The target was a tetratricopeptide repeat domain-containing protein from Nitrososphaerota.

Target sequence: MQDITHETKKLSNVSPEAINTLYDDGKLLLCMGKYEEALQCYDRILEISPSSKRAEGYKGLALFKLKRHAEASQCYERALS

Starting nanobody, numbered sequentially along the chain: QWQLVESGGGLVQAGGSLRLSCTASGRISGIYVTGWYRQTAGNEREWVAFIDSSGDAGYADSVKGRFTISRDNAKNTVYLQMNSLKPEDTAVYYCARAIFYVRSASLPAYWGQGTPVTVSS

Predicted starting complex, target first:
Amino acid sequence: MQDITHETKKLSNVSPEAINTLYDDGKLLLCMGKYEEALQCYDRILEISPSSKRAEGYKGLALFKLKRHAEASQCYERALS
Amino acid sequence: QWQLVESGGGLVQAGGSLRLSCTASGRISGIYVTGWYRQTAGNEREWVAFIDSSGDAGYADSVKGRFTISRDNAKNTVYLQMNSLKPEDTAVYYCARAIFYVRSASLPAYWGQGTPVTVSS
Repeated sequence: MQDITHETKKLSNVSPEAINTLYDDGKLLLCMGKYEEALQCYDRILEISPSSKRAEGYKGLALFKLKRHAEASQCYERALS
Repeated sequence: QWQLVESGGGLVQAGGSLRLSCTASGRISGIYVTGWYRQTAGNEREWVAFIDSSGDAGYADSVKGRFTISRDNAKNTVYLQMNSLKPEDTAVYYCARAIFYVRSASLPAYWGQGTPVTVSS
């Protein structure tokens, strides 16, 4: 369930395990070719941890697969810096 | 020890071509992205091109149509074919690779030492 209630509960219960679940979900979505949905997972991680190079890298990968190359390059630059 | 080694830089006249190589010394399993960056003195490093582990490639607008990134998995090597070179392409070229692990809290990134390219008019 991806409604506003789910998003609110997720923010109020953020934990290391919740972040790991987001990475796992994003990885699965990447493997399934669901790149927009994977991007949403990494955006959520970046809301929790704005300086995460790992999340920036995975966001870059999702954007790259969506052929949004300029946006991907910005994410990768932050991830590689 | 895991390393990236660049080669293929040099001096070339405008309009010429060079092929840069970026060879990894060890095998890496999983998802990774390899990129080429370039830097001139006093400026920030500029992105040039990426290639991911599936072979998809992307390019900066300044090099589209002139540069091609490719890979040879058997040799653990990523190539940057640079055609129609301009004096503005003069820089030190670096390759970099980011590795995406499922459970790592960090994103391992590796950089080469750089290979200088000079394009004379």

All structures and binding changes here were predicted by a computational model, not measured.

Round 1 combined A57G, F100T and L107G in the nanobody and was predicted to be damaging. In the binder's CDR3, F100 had rested against target G57 and Y58, and L107 against target K53, R54 and A79, while A57 in CDR2 had only grazed target F64 and H69. The variant could not be placed reliably. Losing hydrophobic bulk was a plausible cause, though no single edit could be blamed.

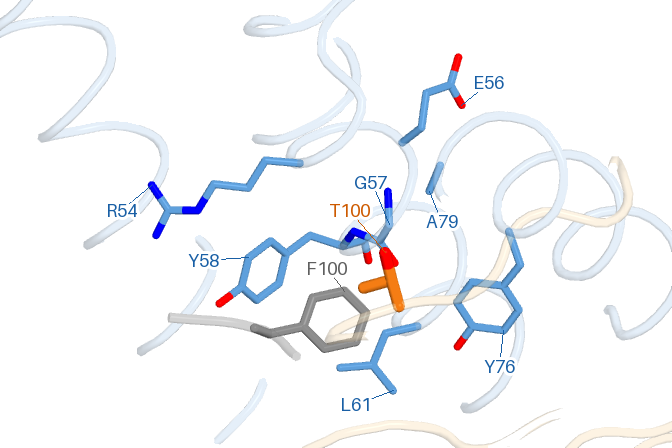
F100T laid onto the earlier pose near target G57, Y58 and L61, with the old side chain gray, the new one orange and target residues blue. Here and below, any dashes link polar atoms that lie close in one sampled model; the discussion ignores those that don't recur across predictions.

Round 2 made A98I in CDR3 of the starting design, and the model found it much more likely to bind. Alanine had scarcely reached target L80, whereas isoleucine packed against both Y76 and L80, probably filling a hydrophobic gap. The binder's framework Y37 also gained hydrogen bonds to the backbone of target S73 and E77. This became the best design so far.

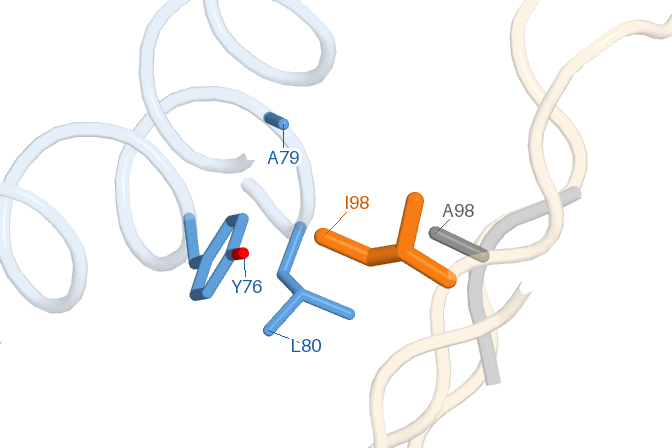
A98I beside target Y76, A79 and L80.

In round 3, A57T, G58A and V102L together were predicted to be advantageous, and all were carried forward. In CDR2, A58 settled against target F64 and H69, which glycine had only brushed, while T57 stayed marginal. In CDR3, L102 made a backbone hydrogen bond with target K27, although binder Y101 lost its packing there. Each edit's share of the gain was unknown.

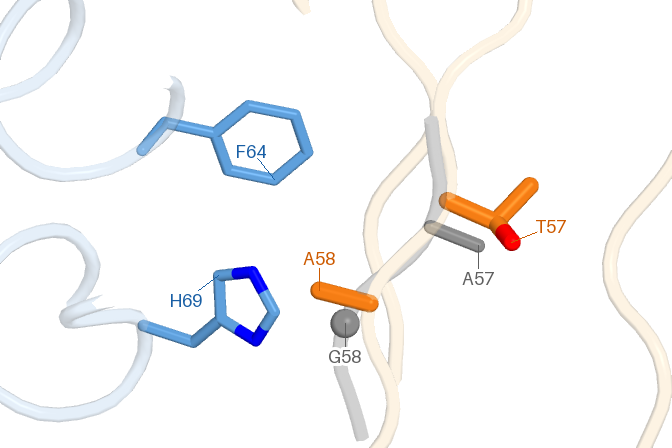
G58A and A57T beside target F64 and H69.

Round 4 tried D52S, D56S and A58I in CDR2, leaving the design far less likely to bind, by the model. Both aspartates had lain against target F64 and formed salt bridges with target K65, and binder A58 had contacted target F64 and H69. No dependable pose emerged. Removing the charges, crowding from isoleucine, or both could have been responsible.

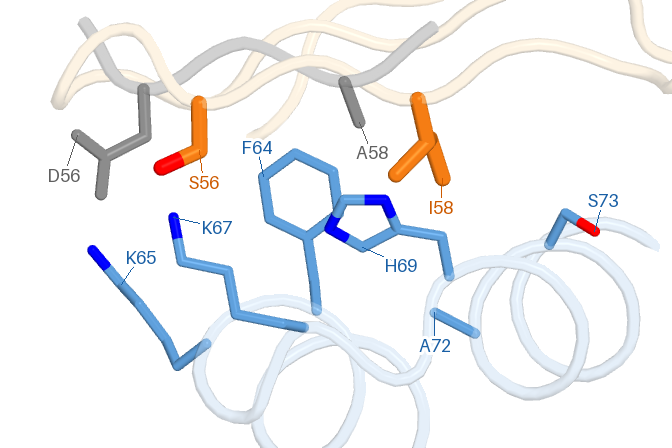
A58I and D56S near target F64, K65, K67 and H69.

F100L, in round 5, was predicted to be severely damaging. Leucine touched the same target residues as phenylalanine, G57, Y58 and L61, and binder L107 even gained contact with target K53. The contacts alone did not explain the drop, though a flat aromatic ring may have covered this helical surface better than a branched side chain.

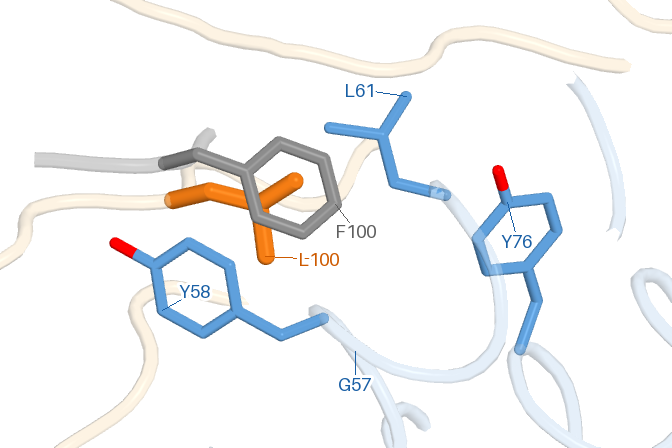
F100L with target G57, Y58, L61 and Y76.

Round 6 brought together D52L, T57N and L107I, which the model judged damaging. Binder L52 packed against target L61, F64 and K65 but could not keep the salt bridge, and binder S54 lost its hydrogen bond to that lysine. Binder N57 remained peripheral, while I107 added target G57 to the existing R54 contact. Hydrogen bonds from binder Y37 and Y101 also went. Depriving target K65 of polar partners was one possible cost.

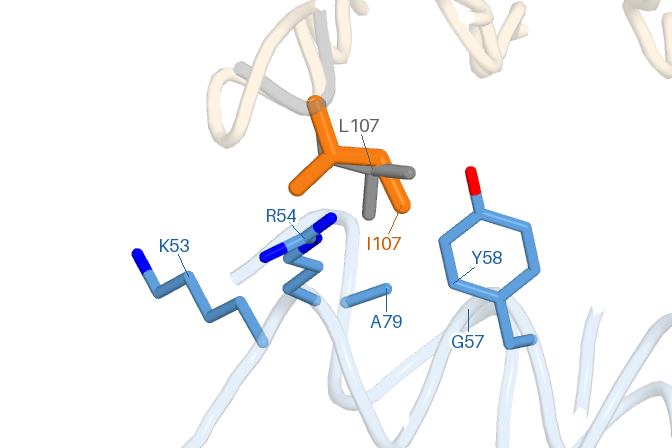
L107I near target R54, G57 and Y58.

Round 7 tested L102S, which was predicted to be tolerated, with little change either way. Serine gave up the backbone hydrogen bond with target K27 and found no lasting partner. Binder Y101 gained packing against target K27 and Y58, perhaps compensating, while binder S104 lost its backbone bond with target R54. The best design so far kept leucine.

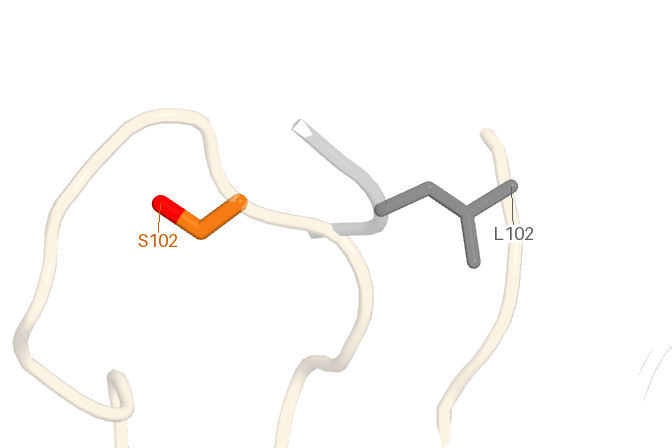
L102S, with the old binder laid onto the new pose and no target residue close enough to draw.

With V33A in CDR1, the round 8 design was much less likely to bind, by the model. Both valine and alanine contacted target Y76, so no lost partner accounted for the result. Valine's extra methyl groups presumably gave a snugger fit against the ring or supported neighboring binder side chains.

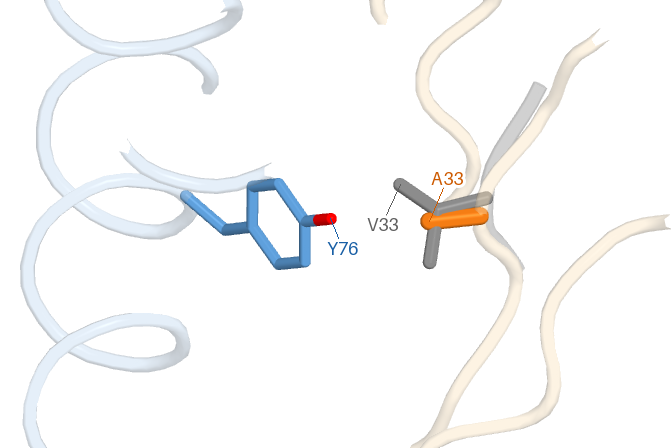
V33A beside target Y76.

Round 9 introduced I98T, and the prediction was strongly damaging. Isoleucine had spanned target Y76 and L80, and with threonine the model found no trustworthy arrangement of the complex. Threonine is also branched, but smaller and polar. Together with the earlier alanine, this suggested that the site needed substantial nonpolar bulk.

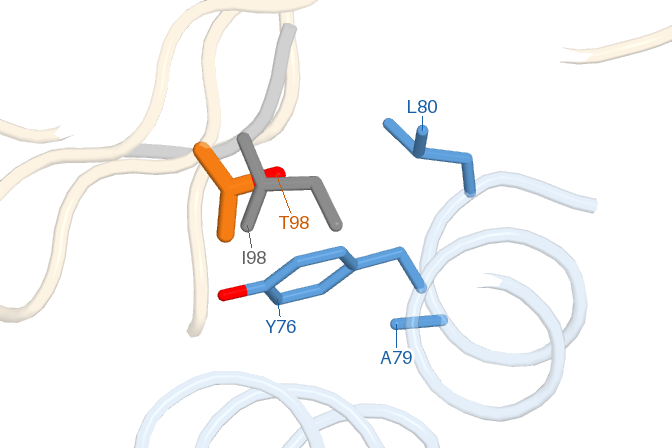
I98T beside target Y76, A79 and L80.

In round 10, A109I in CDR3 made binding far less likely, by the model. Alanine had touched target L80, and isoleucine reached A79 as well. However, binder Y37 and W111 lost hydrogen bonds to the target backbone at S73 and L80, respectively, and binder W47 lost contact with target A70. The larger side chain may have wedged the framework away from this helix.

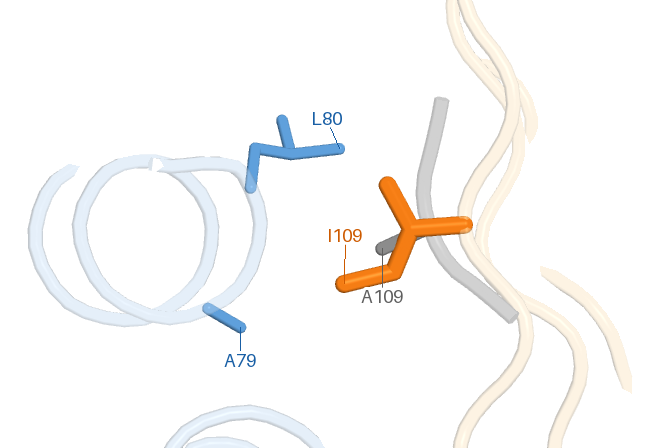
A109I beside target A79 and L80.

Round 11's edit, A105W in CDR3, was predicted to be damaging. Alanine had only skimmed target R54, while tryptophan packed against it and made a backbone hydrogen bond with it. Binder S104 lost its own bond with that arginine, so the hydrogen bond had effectively moved along the loop. The contacts gave no clear reason for the decline.

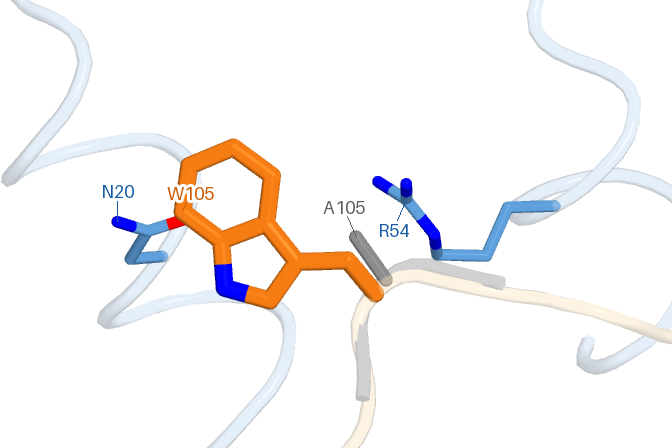
A105W with target N20 and R54.

Round 12's edit, P108A in CDR3, was predicted to be advantageous and joined the best design so far. Neither residue held a steady contact with the target, so removing proline's backbone constraint may have let the loop resettle. Binder L102 now packed against target Y58 and binder A105 against target Y23, while the backbone bonds from L102 to target K27 and S104 to target R54 disappeared. In CDR2, D56 switched its salt bridge from target K65 to K67.

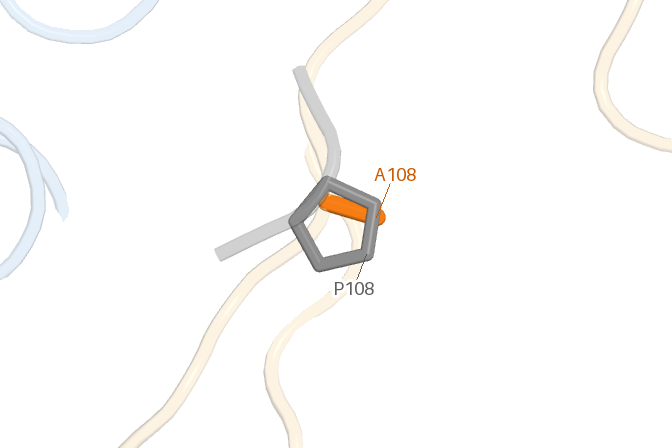
P108A, with no target residue near enough to draw.

L107I alone, in round 13, left the design about as likely to bind, by the model. Leucine had by then lain against target R54, G57 and Y58, and isoleucine kept R54 and Y58. The edit was not adopted. Its neutrality hinted that the CDR2 edits had caused the loss in round 6, although the background had since changed.

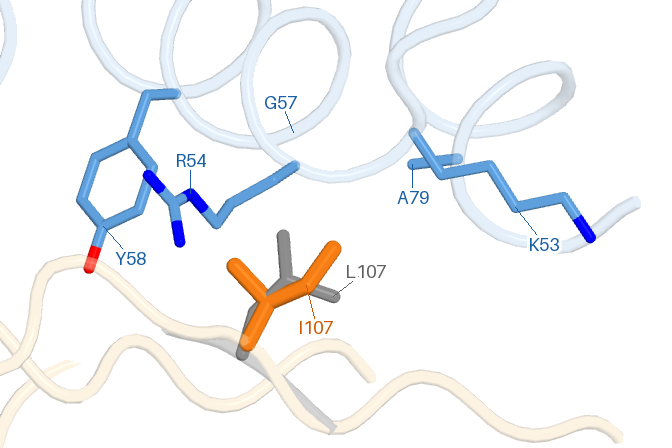
L107I with target K53, R54, G57 and Y58.

Round 14 applied F100L to the design now carrying A108, where it was predicted to be damaging. Leucine held on to target Y58 but lost G57 and L61. Binder Y37 also lost its hydrogen bond to the backbone of target E77, and binder D56 swung back to target K65. Leucine had thus fallen short in both backgrounds, supporting a preference for phenylalanine's shape.

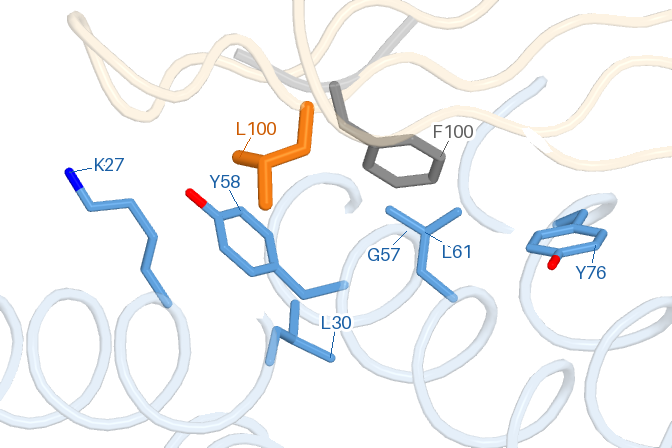
F100L among target K27, G57, Y58 and L61.

For L102Q in round 15, the model predicted a heavily damaging effect. Glutamine traded leucine's packing against target Y58 for a hydrogen bond to target K27. Binder I31 and A105 lost their contacts with target L61 and Y23, respectively. Since serine had been tolerated here, polarity alone was a poor explanation. Leucine may have mattered more after P108A, or glutamine may have pulled the loop out of position.

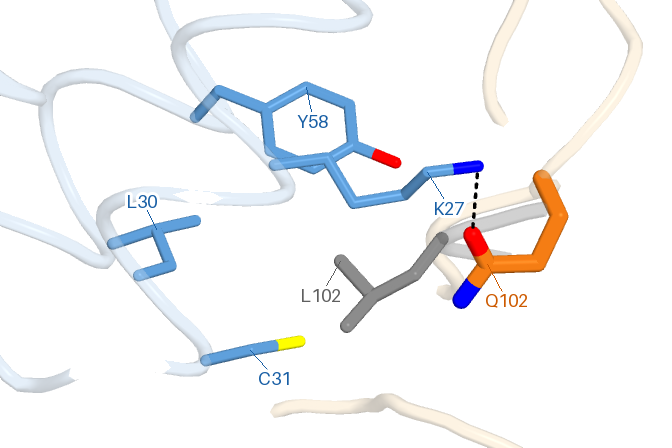
L102Q near target K27, L30, C31 and Y58.

Round 16 combined A58G, F100Y and L102T, and binding became much less likely, by the model. Binder G58 kept only a faint touch on target F64 and H69, and T102 contacted target K27 in place of Y58. Binder Y100 retained the ring's packing partners and added a hydrogen bond to the backbone of target G57. With packing lost at the other edited sites, tyrosine's own effect could not be separated.

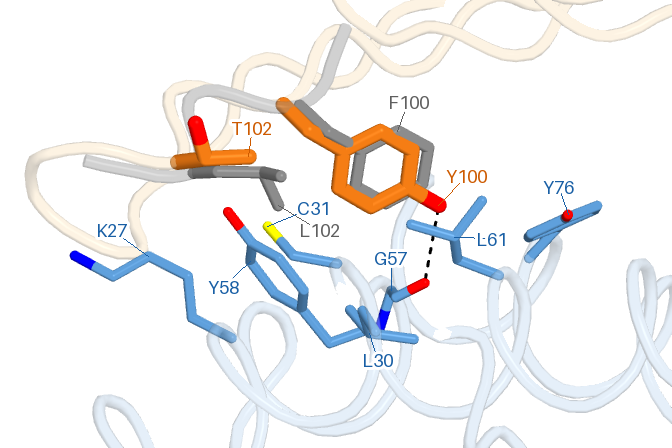
F100Y and L102T near target K27, G57, Y58 and L61.

In round 17, L107W was predicted to be damaging. Tryptophan lay against target K53 and R54, giving up leucine's contacts with G57 and Y58. Binder Y101 lost its backbone hydrogen bond with target Y58, and binder Y37 its bond to target E77. The indole was probably too large to sit where leucine and isoleucine had fitted.

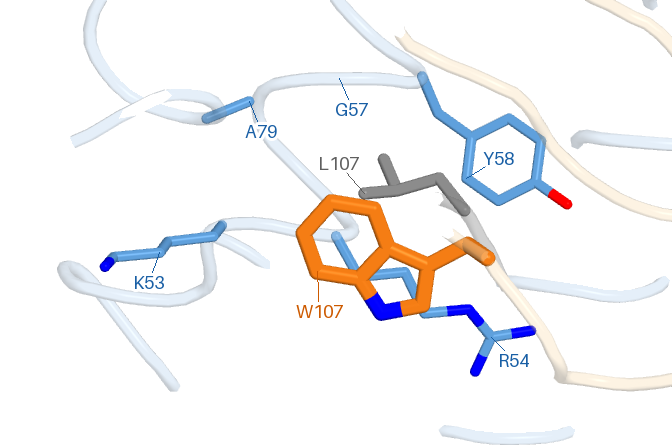
L107W beside target K53, R54, G57 and Y58.

I31V, D52W and L107E made up round 18, which the model rated severely damaging. In CDR1, I31 had contacted target L61. Binder D52 had paired with target K65, and binder L107 had covered target R54, G57 and Y58. The variant had no reliable pose, so lost charge pairing, added bulk and a carboxylate in a packing site all remained possible causes.

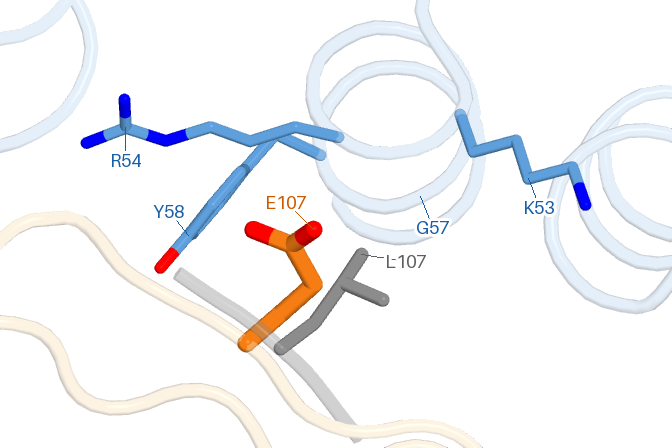
L107E beside target K53, R54, G57 and Y58.

Round 19 tried D52E, predicted to be tolerated but with no real gain, so aspartate stayed. Glutamate preserved the contact with target F64 and the salt bridge with target K65, and also packed along that lysine. Charge appeared to matter more here than exact length.

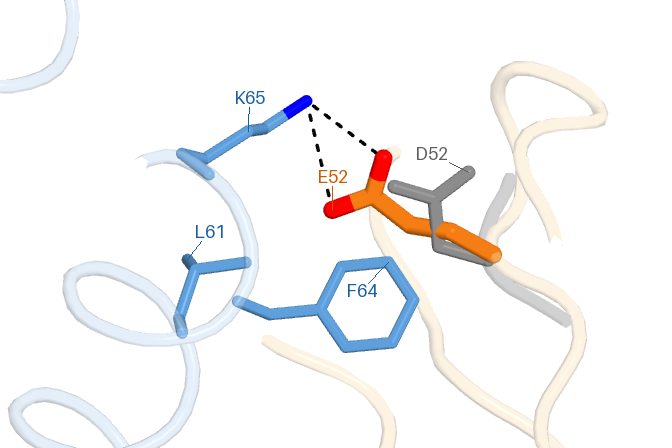
D52E with target L61, F64 and K65.

The overall best was the round 12 design, carrying A57T, G58A, A98I, V102L and P108A. By the model, it was far more likely to bind than the start, and its interface was confidently predicted.

Final sequence: QWQLVESGGGLVQAGGSLRLSCTASGRISGIYVTGWYRQTAGNEREWVAFIDSSGDTAYADSVKGRFTISRDNAKNTVYLQMNSLKPEDTAVYYCARIIFYLRSASLAAYWGQGTPVTVSS

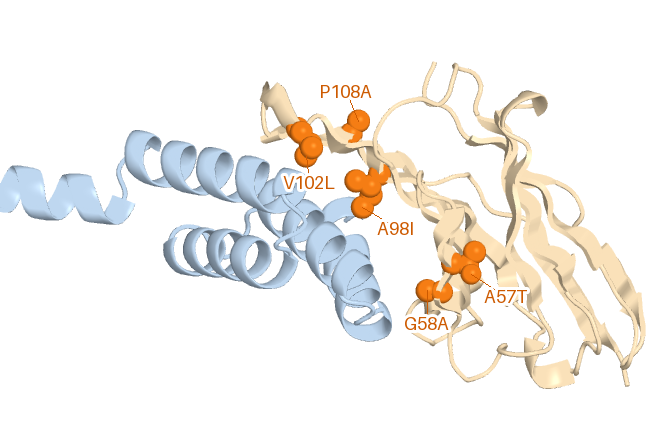
The final complex, with the target pale blue, the binder pale orange and side chains differing from the start as orange spheres.

Overall, the predictions favored closely fitted hydrophobic side chains against this target's helices. Target Y76 and L80 were best served by binder V33, I98 and a small A109, with framework Y37, W47 and W111 along the same helix. Around target G57 and Y58, the preference was for phenylalanine at binder position 100 and leucine or isoleucine at 107. Near target F64, K65 and K67, the favored CDR2 had an acidic residue at 52, along with D56 and A58, although those last positions were only changed alongside other edits. Alanine was preferred to proline at binder position 108, and in that setting leucine was preferred to glutamine at 102.

The predictions argued against shrinking binder positions 33 or 98, replacing the ring at 100, removing the CDR2 acids, or adding bulk at 105, 107 or 109. A new local contact was often a poor trade when contacts elsewhere in the modelled interface were lost.